An arginine on a helix of the target, a DUF4102 domain-containing protein from Bradyrhizobium, stands out in a site otherwise rich in acidic and hydrophobic side chains. The binder, a nanobody, covers this helix and the neighbouring strand. All structures and effects on binding here come from computation, not experiment.

Target: MAEGDPIRIIPHRGVDDDCGSVEVWFADGRKSVRFYWDNLVSRRLNPNTVTREQAIEKATALARAELDKLDNPE

Starting nanobody: QVQLQESGGGLVQPGGSLRLSCAASGFTVRTYVMSWVRQAPGEGREWVSGINPLLGEIDYADSVKGRFTIARDNVKNTLYLLMDSLKSDDTAVYYCAKGRGFLLTDDLSTLDSWGQGTQVTVSS

Backbone model:
């Protein structure tokens, strides 16, 4: 049976257009993984805050890895 | 090994419609940026449309917006370009291409695999 996308990447806006998060969402109901980003260098002094492009890259890598596991459960 | 094979081209009259298909193997279309690119006789390559399925993003060149529709079938691992209201300016070889990146872009240098193309001719 064909299903909708089991994993999606959902961008979320922060308090302004220069920050936000990127969510890896799972159709099976497991907890989403979020990658927070901020494009203003002065606000990126907190650990694990990256640029928007870096957040999307991380989210994409996770989504591809998880889809590979779903396609190859062994 | 990544392979892309386009089909569905042909000769149509202006105002006609065609559906192009791009059968993919060696990777899944559901997780990669995919694009349609065309090359008219004597011209450079022109980005036509692209899709980022993980982000749900689709975009079109201004010249085809409202007339062309990009779509995919994950079960068949196939990308489509539905072309309506075709014009003589749409005459070109149409290529399907896979992106190496993770962002939708009209920059052709980001495309790492190409099909052999299918000819679309719009003639009155």
């Amino acid at each position: 049976m064909a299903e909708g996308d089991p994993i999606r990447i959902i961008p979320h806006r922060g308090v302004d257009d220069d920050c936000g998060s990127v969510e890896v969402w799972f159709a099976d109901g497991r907890k989403s993984v979020r990658f927070y980003w901020d494009n203003l260098v002065s606000r990126r002094l907190n650990p694990n805050t990256v640029t928007r492009e870096q957040a999307i890259e991380k989210a994409t890598a996770l989504a591809r890895a998880e889809l590979d596991k779903l396609d190859n459960p062994e | 090994q990544v392979q892309l094979q386009e089909s569905g081209g042909g000769l149509v009259q202006p105002g006609g419609s065609l559906r192009l298909s791009c059968a993919a193997s060696g990777f899944t279309v559901r997780t990669y940026v995919m694009s349609w690119v065309r090359q008219a006789p004597g011209e450079g390559r022109e980005w036509v449309s692209g899709i980022n399925p993980l982000l749900g993003e689709i975009d079109y060149a201004d010249s085809v917006k409202g007339r062309f529709t990009i779509a995919r079938d994950n079960v068949k691992n196939t990308l489509y370009l539905l072309m309506d209201s075709l014009k003589s300016d749409d005459t070109a070889v149409y290529y399907c291409a896979k992106g190496r990146g993770f962002l939708l872009t009209d920059d052709l240098s980001t495309l790492d695999s190409w099909g052999q193309g299918t000819q679309v001719t719009v003639s009155s």

Numbering runs sequentially along each chain, without an antibody scheme. In the starting CDR1, Arg30 forms a salt bridge with target Asp71, while Thr31 and Tyr32 meet that helical arginine, Arg64. CDR2 lays Leu54 and Leu55 against target Ile9 on the strand, and framework Arg72 pairs with target Asp5. In CDR3, Phe102 and Leu103 cover the helix around target Glu53 and Ile56.

## Mutant 1

With arginine in place of Thr28 and asparagine in place of Thr31, the binder is predicted to grip the target more tightly. Thr28 has no lasting contact, whereas the longer arginine reaches target Asp71. Asn31 preserves the backbone hydrogen bond to target Arg64 and the packing against Leu67. A positive charge beside an acid is a plausible gain, though neither substitution is tested alone. Both carry forward.

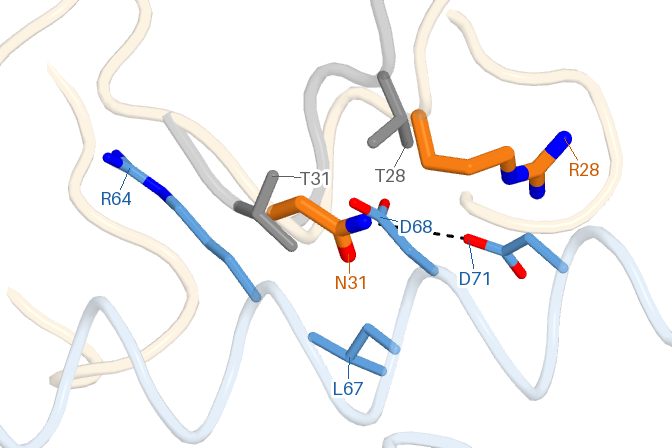
Arginine replaces Thr28 and asparagine replaces Thr31 (old side chains gray, new orange) near target Arg64, Leu67 and Asp71 (blue). The close-ups each come from a single predicted structure, whose polar contacts are dashed; only those that persist from model to model count as bonds in the text.

## Mutant 2

When you put glycine in place of Arg28, glutamate in place of Arg30 and valine in place of Leu103, predicted affinity falls sharply. No reliable pose emerges, so we can only reason from the old contacts. Target Asp71 loses both arginine partners and may repel the glutamate, while valine may fall short of target Glu53 and Ile56.

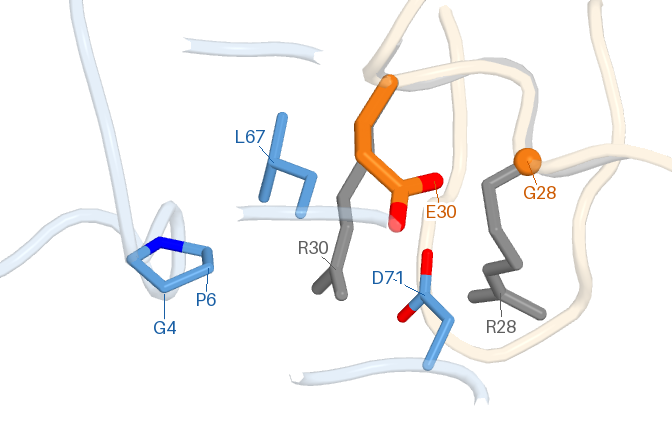
Glycine for Arg28 and glutamate for Arg30, overlaid on the earlier pose near target Pro6, Leu67 and Asp71.

## Mutant 3

Glycine in place of Asn31, with histidine in place of Tyr32, seems to help modelled binding. Glycine gives up contact with target Leu67 but keeps the hydrogen bond to Arg64, which needs only the binder's backbone. Binder Arg30 now rests on that leucine, perhaps using the vacated room, and histidine lies against target Arg64 as tyrosine did. This becomes the best design so far.

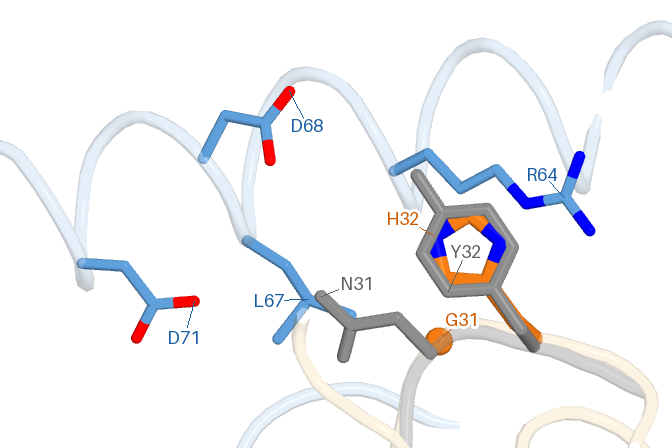
Glycine for Asn31 and histidine for Tyr32, with target Arg64 and Leu67.

## Mutant 4

Glutamate in place of Leu55 and glutamine in place of Gly101 send computed affinity far down. Glu55 trades packing on target Ile9 for a backbone hydrogen bond to it and a salt bridge with target Arg8. However, the pose shifts: binder Leu54 loses its own backbone bond to the strand, and Gln101 only grazes target Arg64, which glycine's backbone had bonded. The new ion pair apparently cannot pay for the rearrangement.

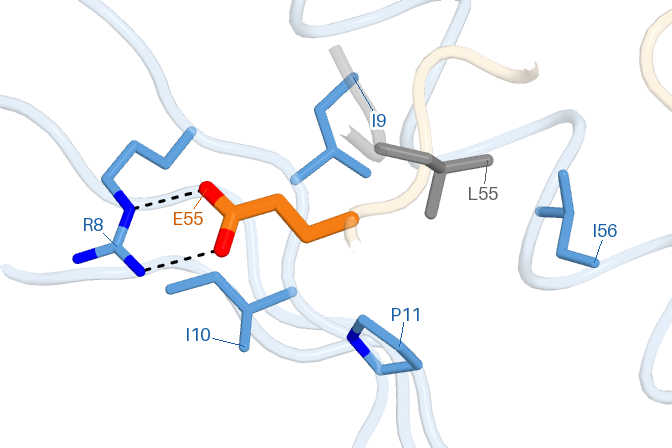
Glutamate for Leu55, beside target Arg8 and Ile9.

## Mutant 5

For lysine in place of Arg28, isoleucine in place of Arg30 and methionine in place of Leu54, the predicted outcome is a loss of affinity. Lysine keeps one salt bridge to target Asp71, while isoleucine drops the other. Methionine retains leucine's contacts and adds target Ile7 and Leu67. The missing charge or methionine's flexibility may cost something, but the contacts single out no cause.

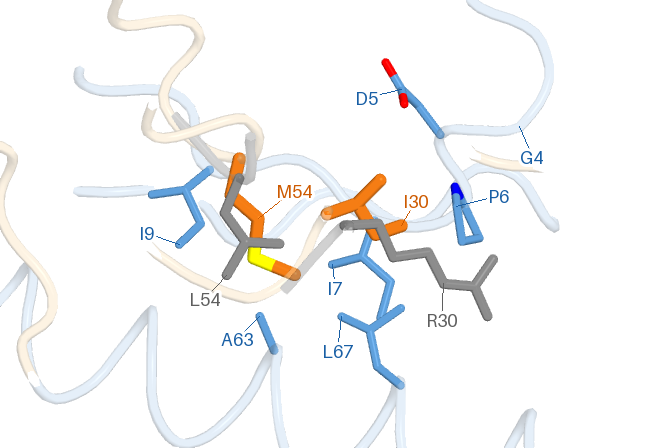
Methionine for Leu54 and isoleucine for Arg30, among target Pro6, Ile7, Ile9 and Leu67.

## Mutant 6

The form with tyrosine in place of Leu54 and leucine in place of Phe102 is expected to grip much less tightly. Tyrosine still touches target Ile9 but loses the backbone bond, and Leu102 no longer reaches target Glu53 or Ile56. Binder Arg30 switches from target Asp71 to Asp5, and binder Arg72 loses its salt bridge. The bulky tyrosine may be levering CDR2 off the strand.

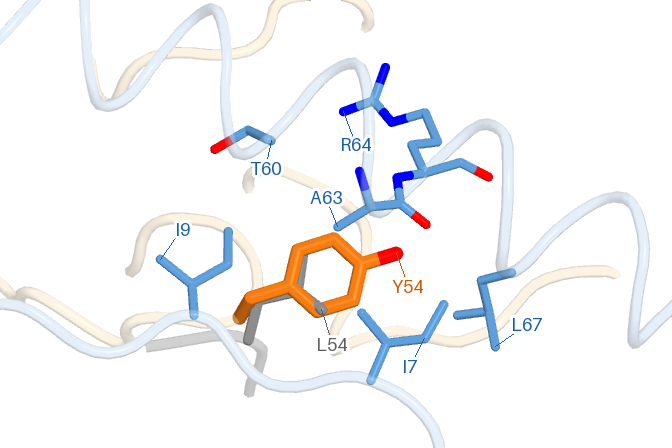
Tyrosine for Leu54, with target Ile9, Thr60 and Ala63.

## Mutant 7

Put leucine in place of Arg28, serine in place of Gly31 and alanine in place of Phe102, and modelled affinity falls. Leucine lies against target Leu67 and Asp71 but cannot form arginine's salt bridge. Serine keeps the backbone bond to target Arg64, while alanine loses target Glu53. Lost charge and thinner coverage of the helix could both contribute.

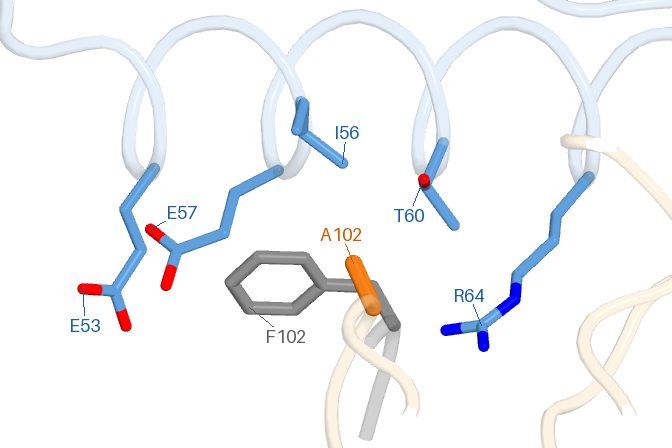
Alanine for Phe102, facing target Glu53, Ile56, Glu57 and Thr60.

## Mutant 8

Serine in place of Arg30, with isoleucine in place of Leu54, seems to hurt predicted binding badly. The binder cannot be placed with confidence. Serine is probably too short for arginine's contacts with target Pro6, Leu67 and Asp71. Isoleucine branches closer to the main chain than leucine, which could disturb the backbone pairing with target Ile9.

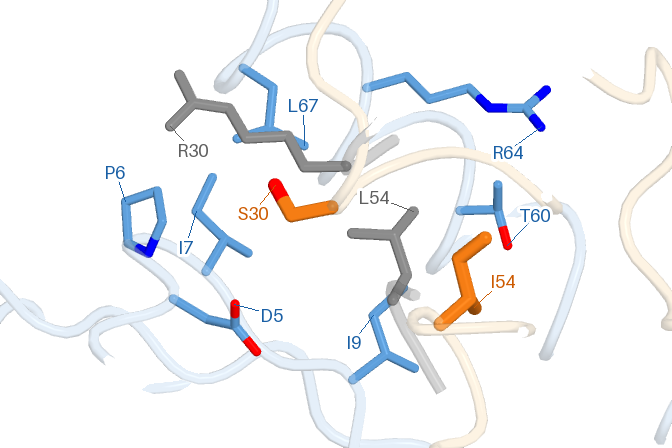
Isoleucine for Leu54 and serine for Arg30, near target Pro6, Ile9 and Leu67.

## Mutant 9

With asparagine in place of Gly31 and isoleucine in place of Leu54, computed affinity is steeply down. Again there is no dependable pose. Asn31 maintained the bond to target Arg64 in mutant 1, albeit beside a different residue 32, so suspicion falls mainly on isoleucine's fit against target Ile9 and Ala63.

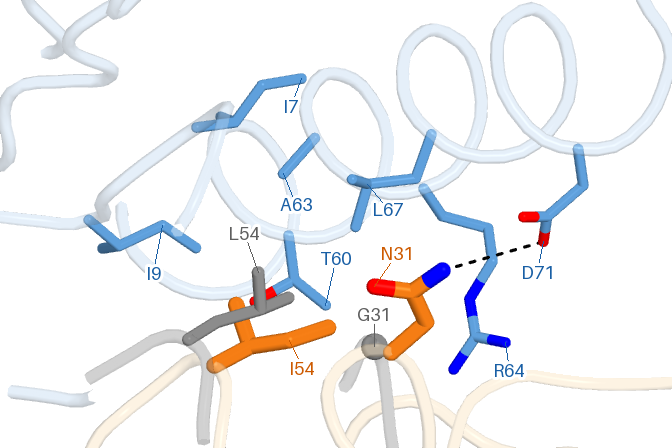
Isoleucine for Leu54 and asparagine for Gly31, with target Ile9, Ala63 and Arg64.

## Mutant 10

For valine in place of Arg30, tryptophan in place of Leu54 and valine in place of Leu103, the prediction is a large loss of affinity. Tryptophan spreads over the helix and bonds to the backbone of target Ile7, but forfeits the pairing with Ile9. Val30 merely brushes the target, Val103 disengages, and binder Phe102 slips off target Glu53 and Ile56. Extra bulk in CDR2 apparently does not offset the losses on either side.

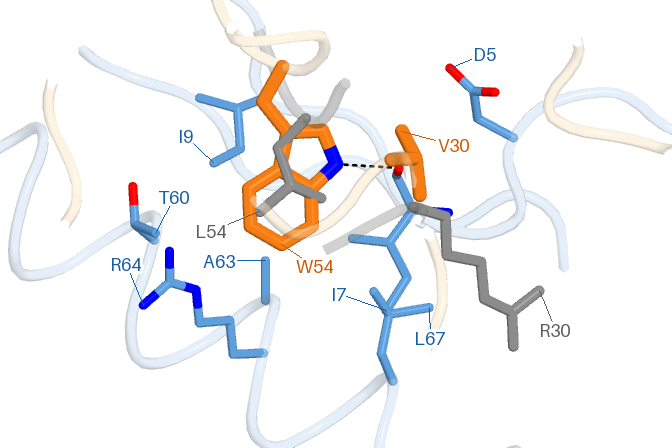
Tryptophan for Leu54 and valine for Arg30, among target Asp5, Ile7, Ile9 and Leu67.

## Mutant 11

Carrying glutamate in place of Arg28, aspartate in place of Leu54 and valine in place of Phe102, the binder is predicted to hold far less tightly. Its placement is uncertain. In the old pose, one new acid would face target Asp71 and the other the hydrophobic Ile9 and Ala63, both probably unfavorable, while valine would cover less helix.

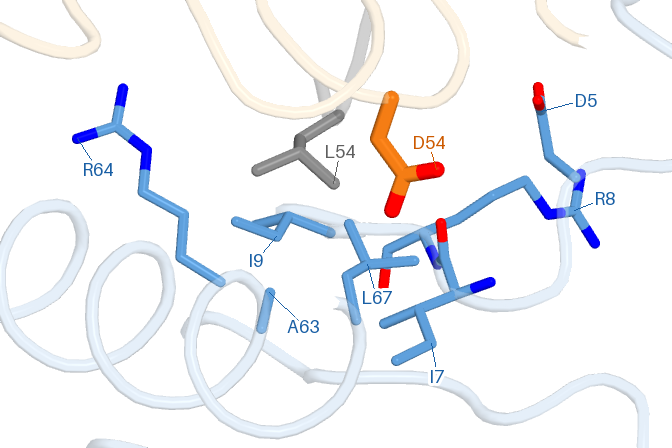
Aspartate for Leu54, overlaid on the earlier pose near target Ile9 and Ala63.

## Mutant 12

When you put aspartate in place of His32 and tyrosine in place of Phe102, expected affinity drops. Aspartate exchanges ring packing on target Arg64 for a salt bridge, and tyrosine loses touch with target Glu53. Stripping water from the new carboxylate and hydroxyl may cost more than they return.

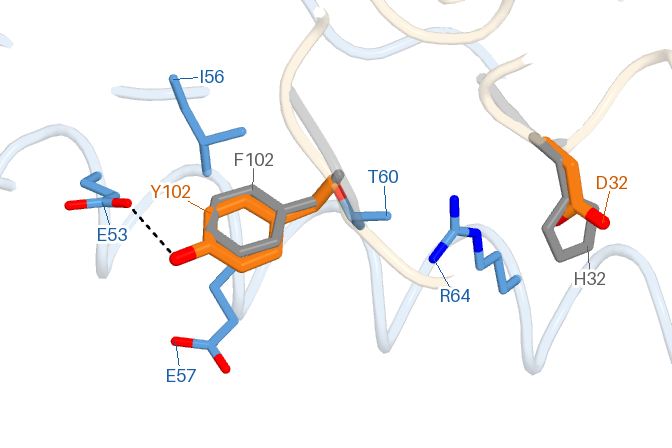
Tyrosine for Phe102 and aspartate for His32, along target Glu53, Ile56, Thr60 and Arg64.

## Mutant 13

Glutamine in place of Arg30, tyrosine in place of His32 and aspartate in place of Gly99 together seem to help computed binding. Gln30 gives up the salt bridge to target Asp71, instead lying against Asp5 and hydrogen-bonding to the backbone of Ile7. Binder Arg28 still pairs with that aspartate on the helix and now also touches target Leu67. Tyr32 rests on target Arg64, and position 99 has no lasting contact before or after. CDR1 may now divide its work better between strand and helix, though the individual effects are unresolved. All three join the best design so far.

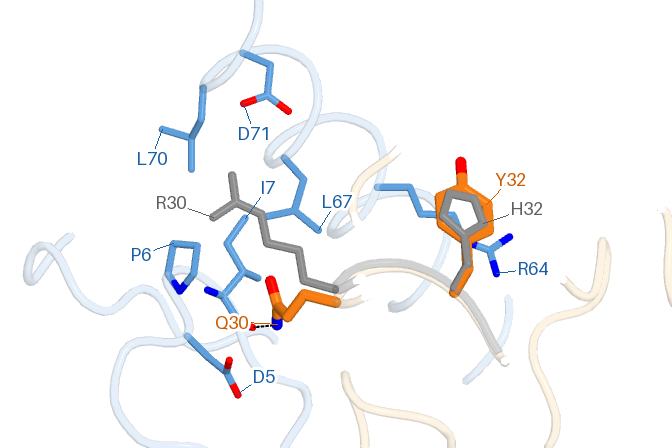
Glutamine for Arg30 and tyrosine for His32, with target Asp5, Ile7, Arg64 and Asp71.

## Mutant 14

Threonine in place of Arg28 and isoleucine in place of Leu54 take modelled affinity a long way down. No convincing pose results. Threonine did not reach the target steadily in the starting design, so target Asp71 is probably left unpaired, and isoleucine may again sit poorly against the strand.

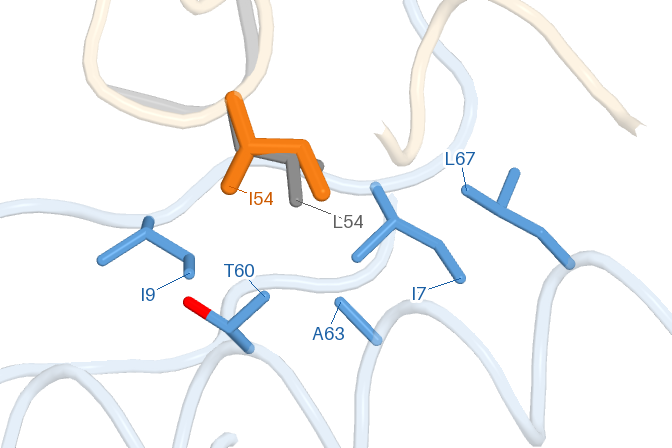
Isoleucine for Leu54, beside target Ile7, Ile9 and Ala63.

## Mutant 15

For tyrosine in place of Arg28 and lysine in place of Leu55, the predicted outcome is a heavy loss of affinity. Without a trustworthy pose, the explanation is tentative. Tyrosine cannot replace the salt bridge to target Asp71, and lysine, like glutamate earlier, brings charge to a hydrophobic contact with target Ile9.

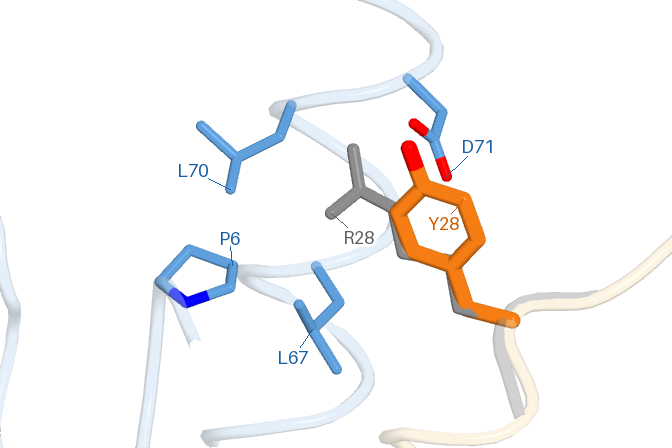
Tyrosine for Arg28, overlaid on the earlier pose near target Leu67 and Asp71.

## Mutant 16

The form with arginine in place of Leu54 and histidine in place of Phe102 is expected to grip far more weakly. The complex has no well-defined arrangement. Both substitutions make nonpolar side chains polar, plausibly spoiling the packing on target Ile9 and Ile56 at once.

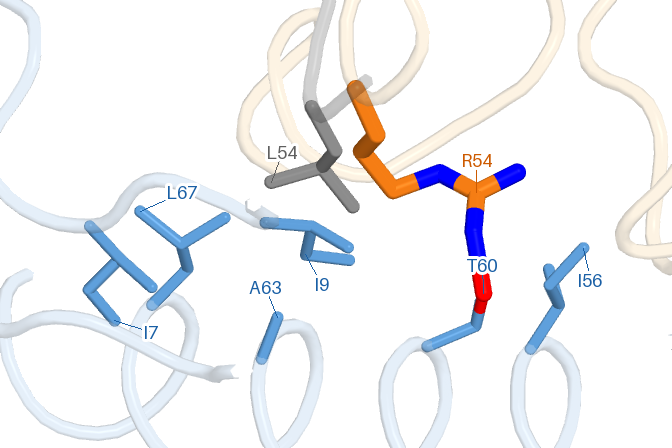
Arginine for Leu54, among target Ile9, Ile56 and Ala63.

## What the target wants

Mutant 13 is the best overall, with a confidently modelled interface and far better predicted binding than the start. It differs from the start by Arg28, Gln30, Gly31 and Asp99, position 32 having returned to tyrosine.

Final nanobody: QVQLQESGGGLVQPGGSLRLSCAASGFRVQGYVMSWVRQAPGEGREWVSGINPLLGEIDYADSVKGRFTIARDNVKNTLYLLMDSLKSDDTAVYYCAKDRGFLLTDDLSTLDSWGQGTQVTVSS

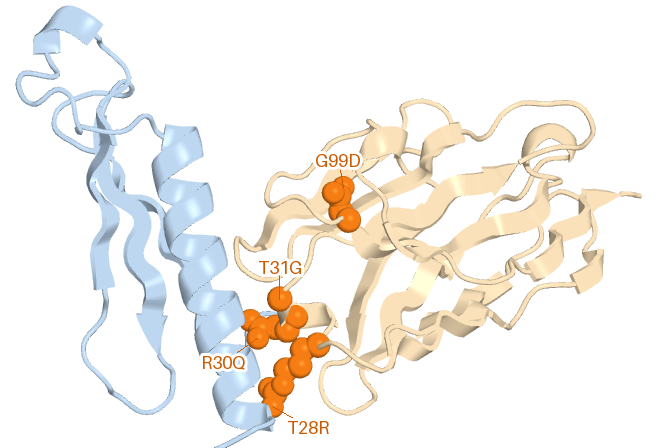
The final complex, with the target pale blue, the binder pale orange and side chains that differ from the start as orange spheres.

Along the strand, the predictions favor leucines at binder positions 54 and 55, both against target Ile9, with Leu54 also pairing backbone to backbone. Nearby, binder Gln30 bonds to target Ile7, and framework Arg72 and Asn74 hold target Asp5.

Along the helix, they favor a long, positive side chain at binder position 28 for target Asp71. Target Arg64 is met by the binder's aromatic ring at 32 and the backbones of its glycines at 31 and 101. Binder Phe102 and Leu103 supply broad nonpolar cover around target Ile56.

The predictions argue against reshaping or charging binder position 54, charging 55, removing the positive charge at 28, and shrinking 102 or 103, although each of these is seen only alongside other substitutions. They also discourage adding a salt bridge at the expense of existing packing or backbone hydrogen bonds.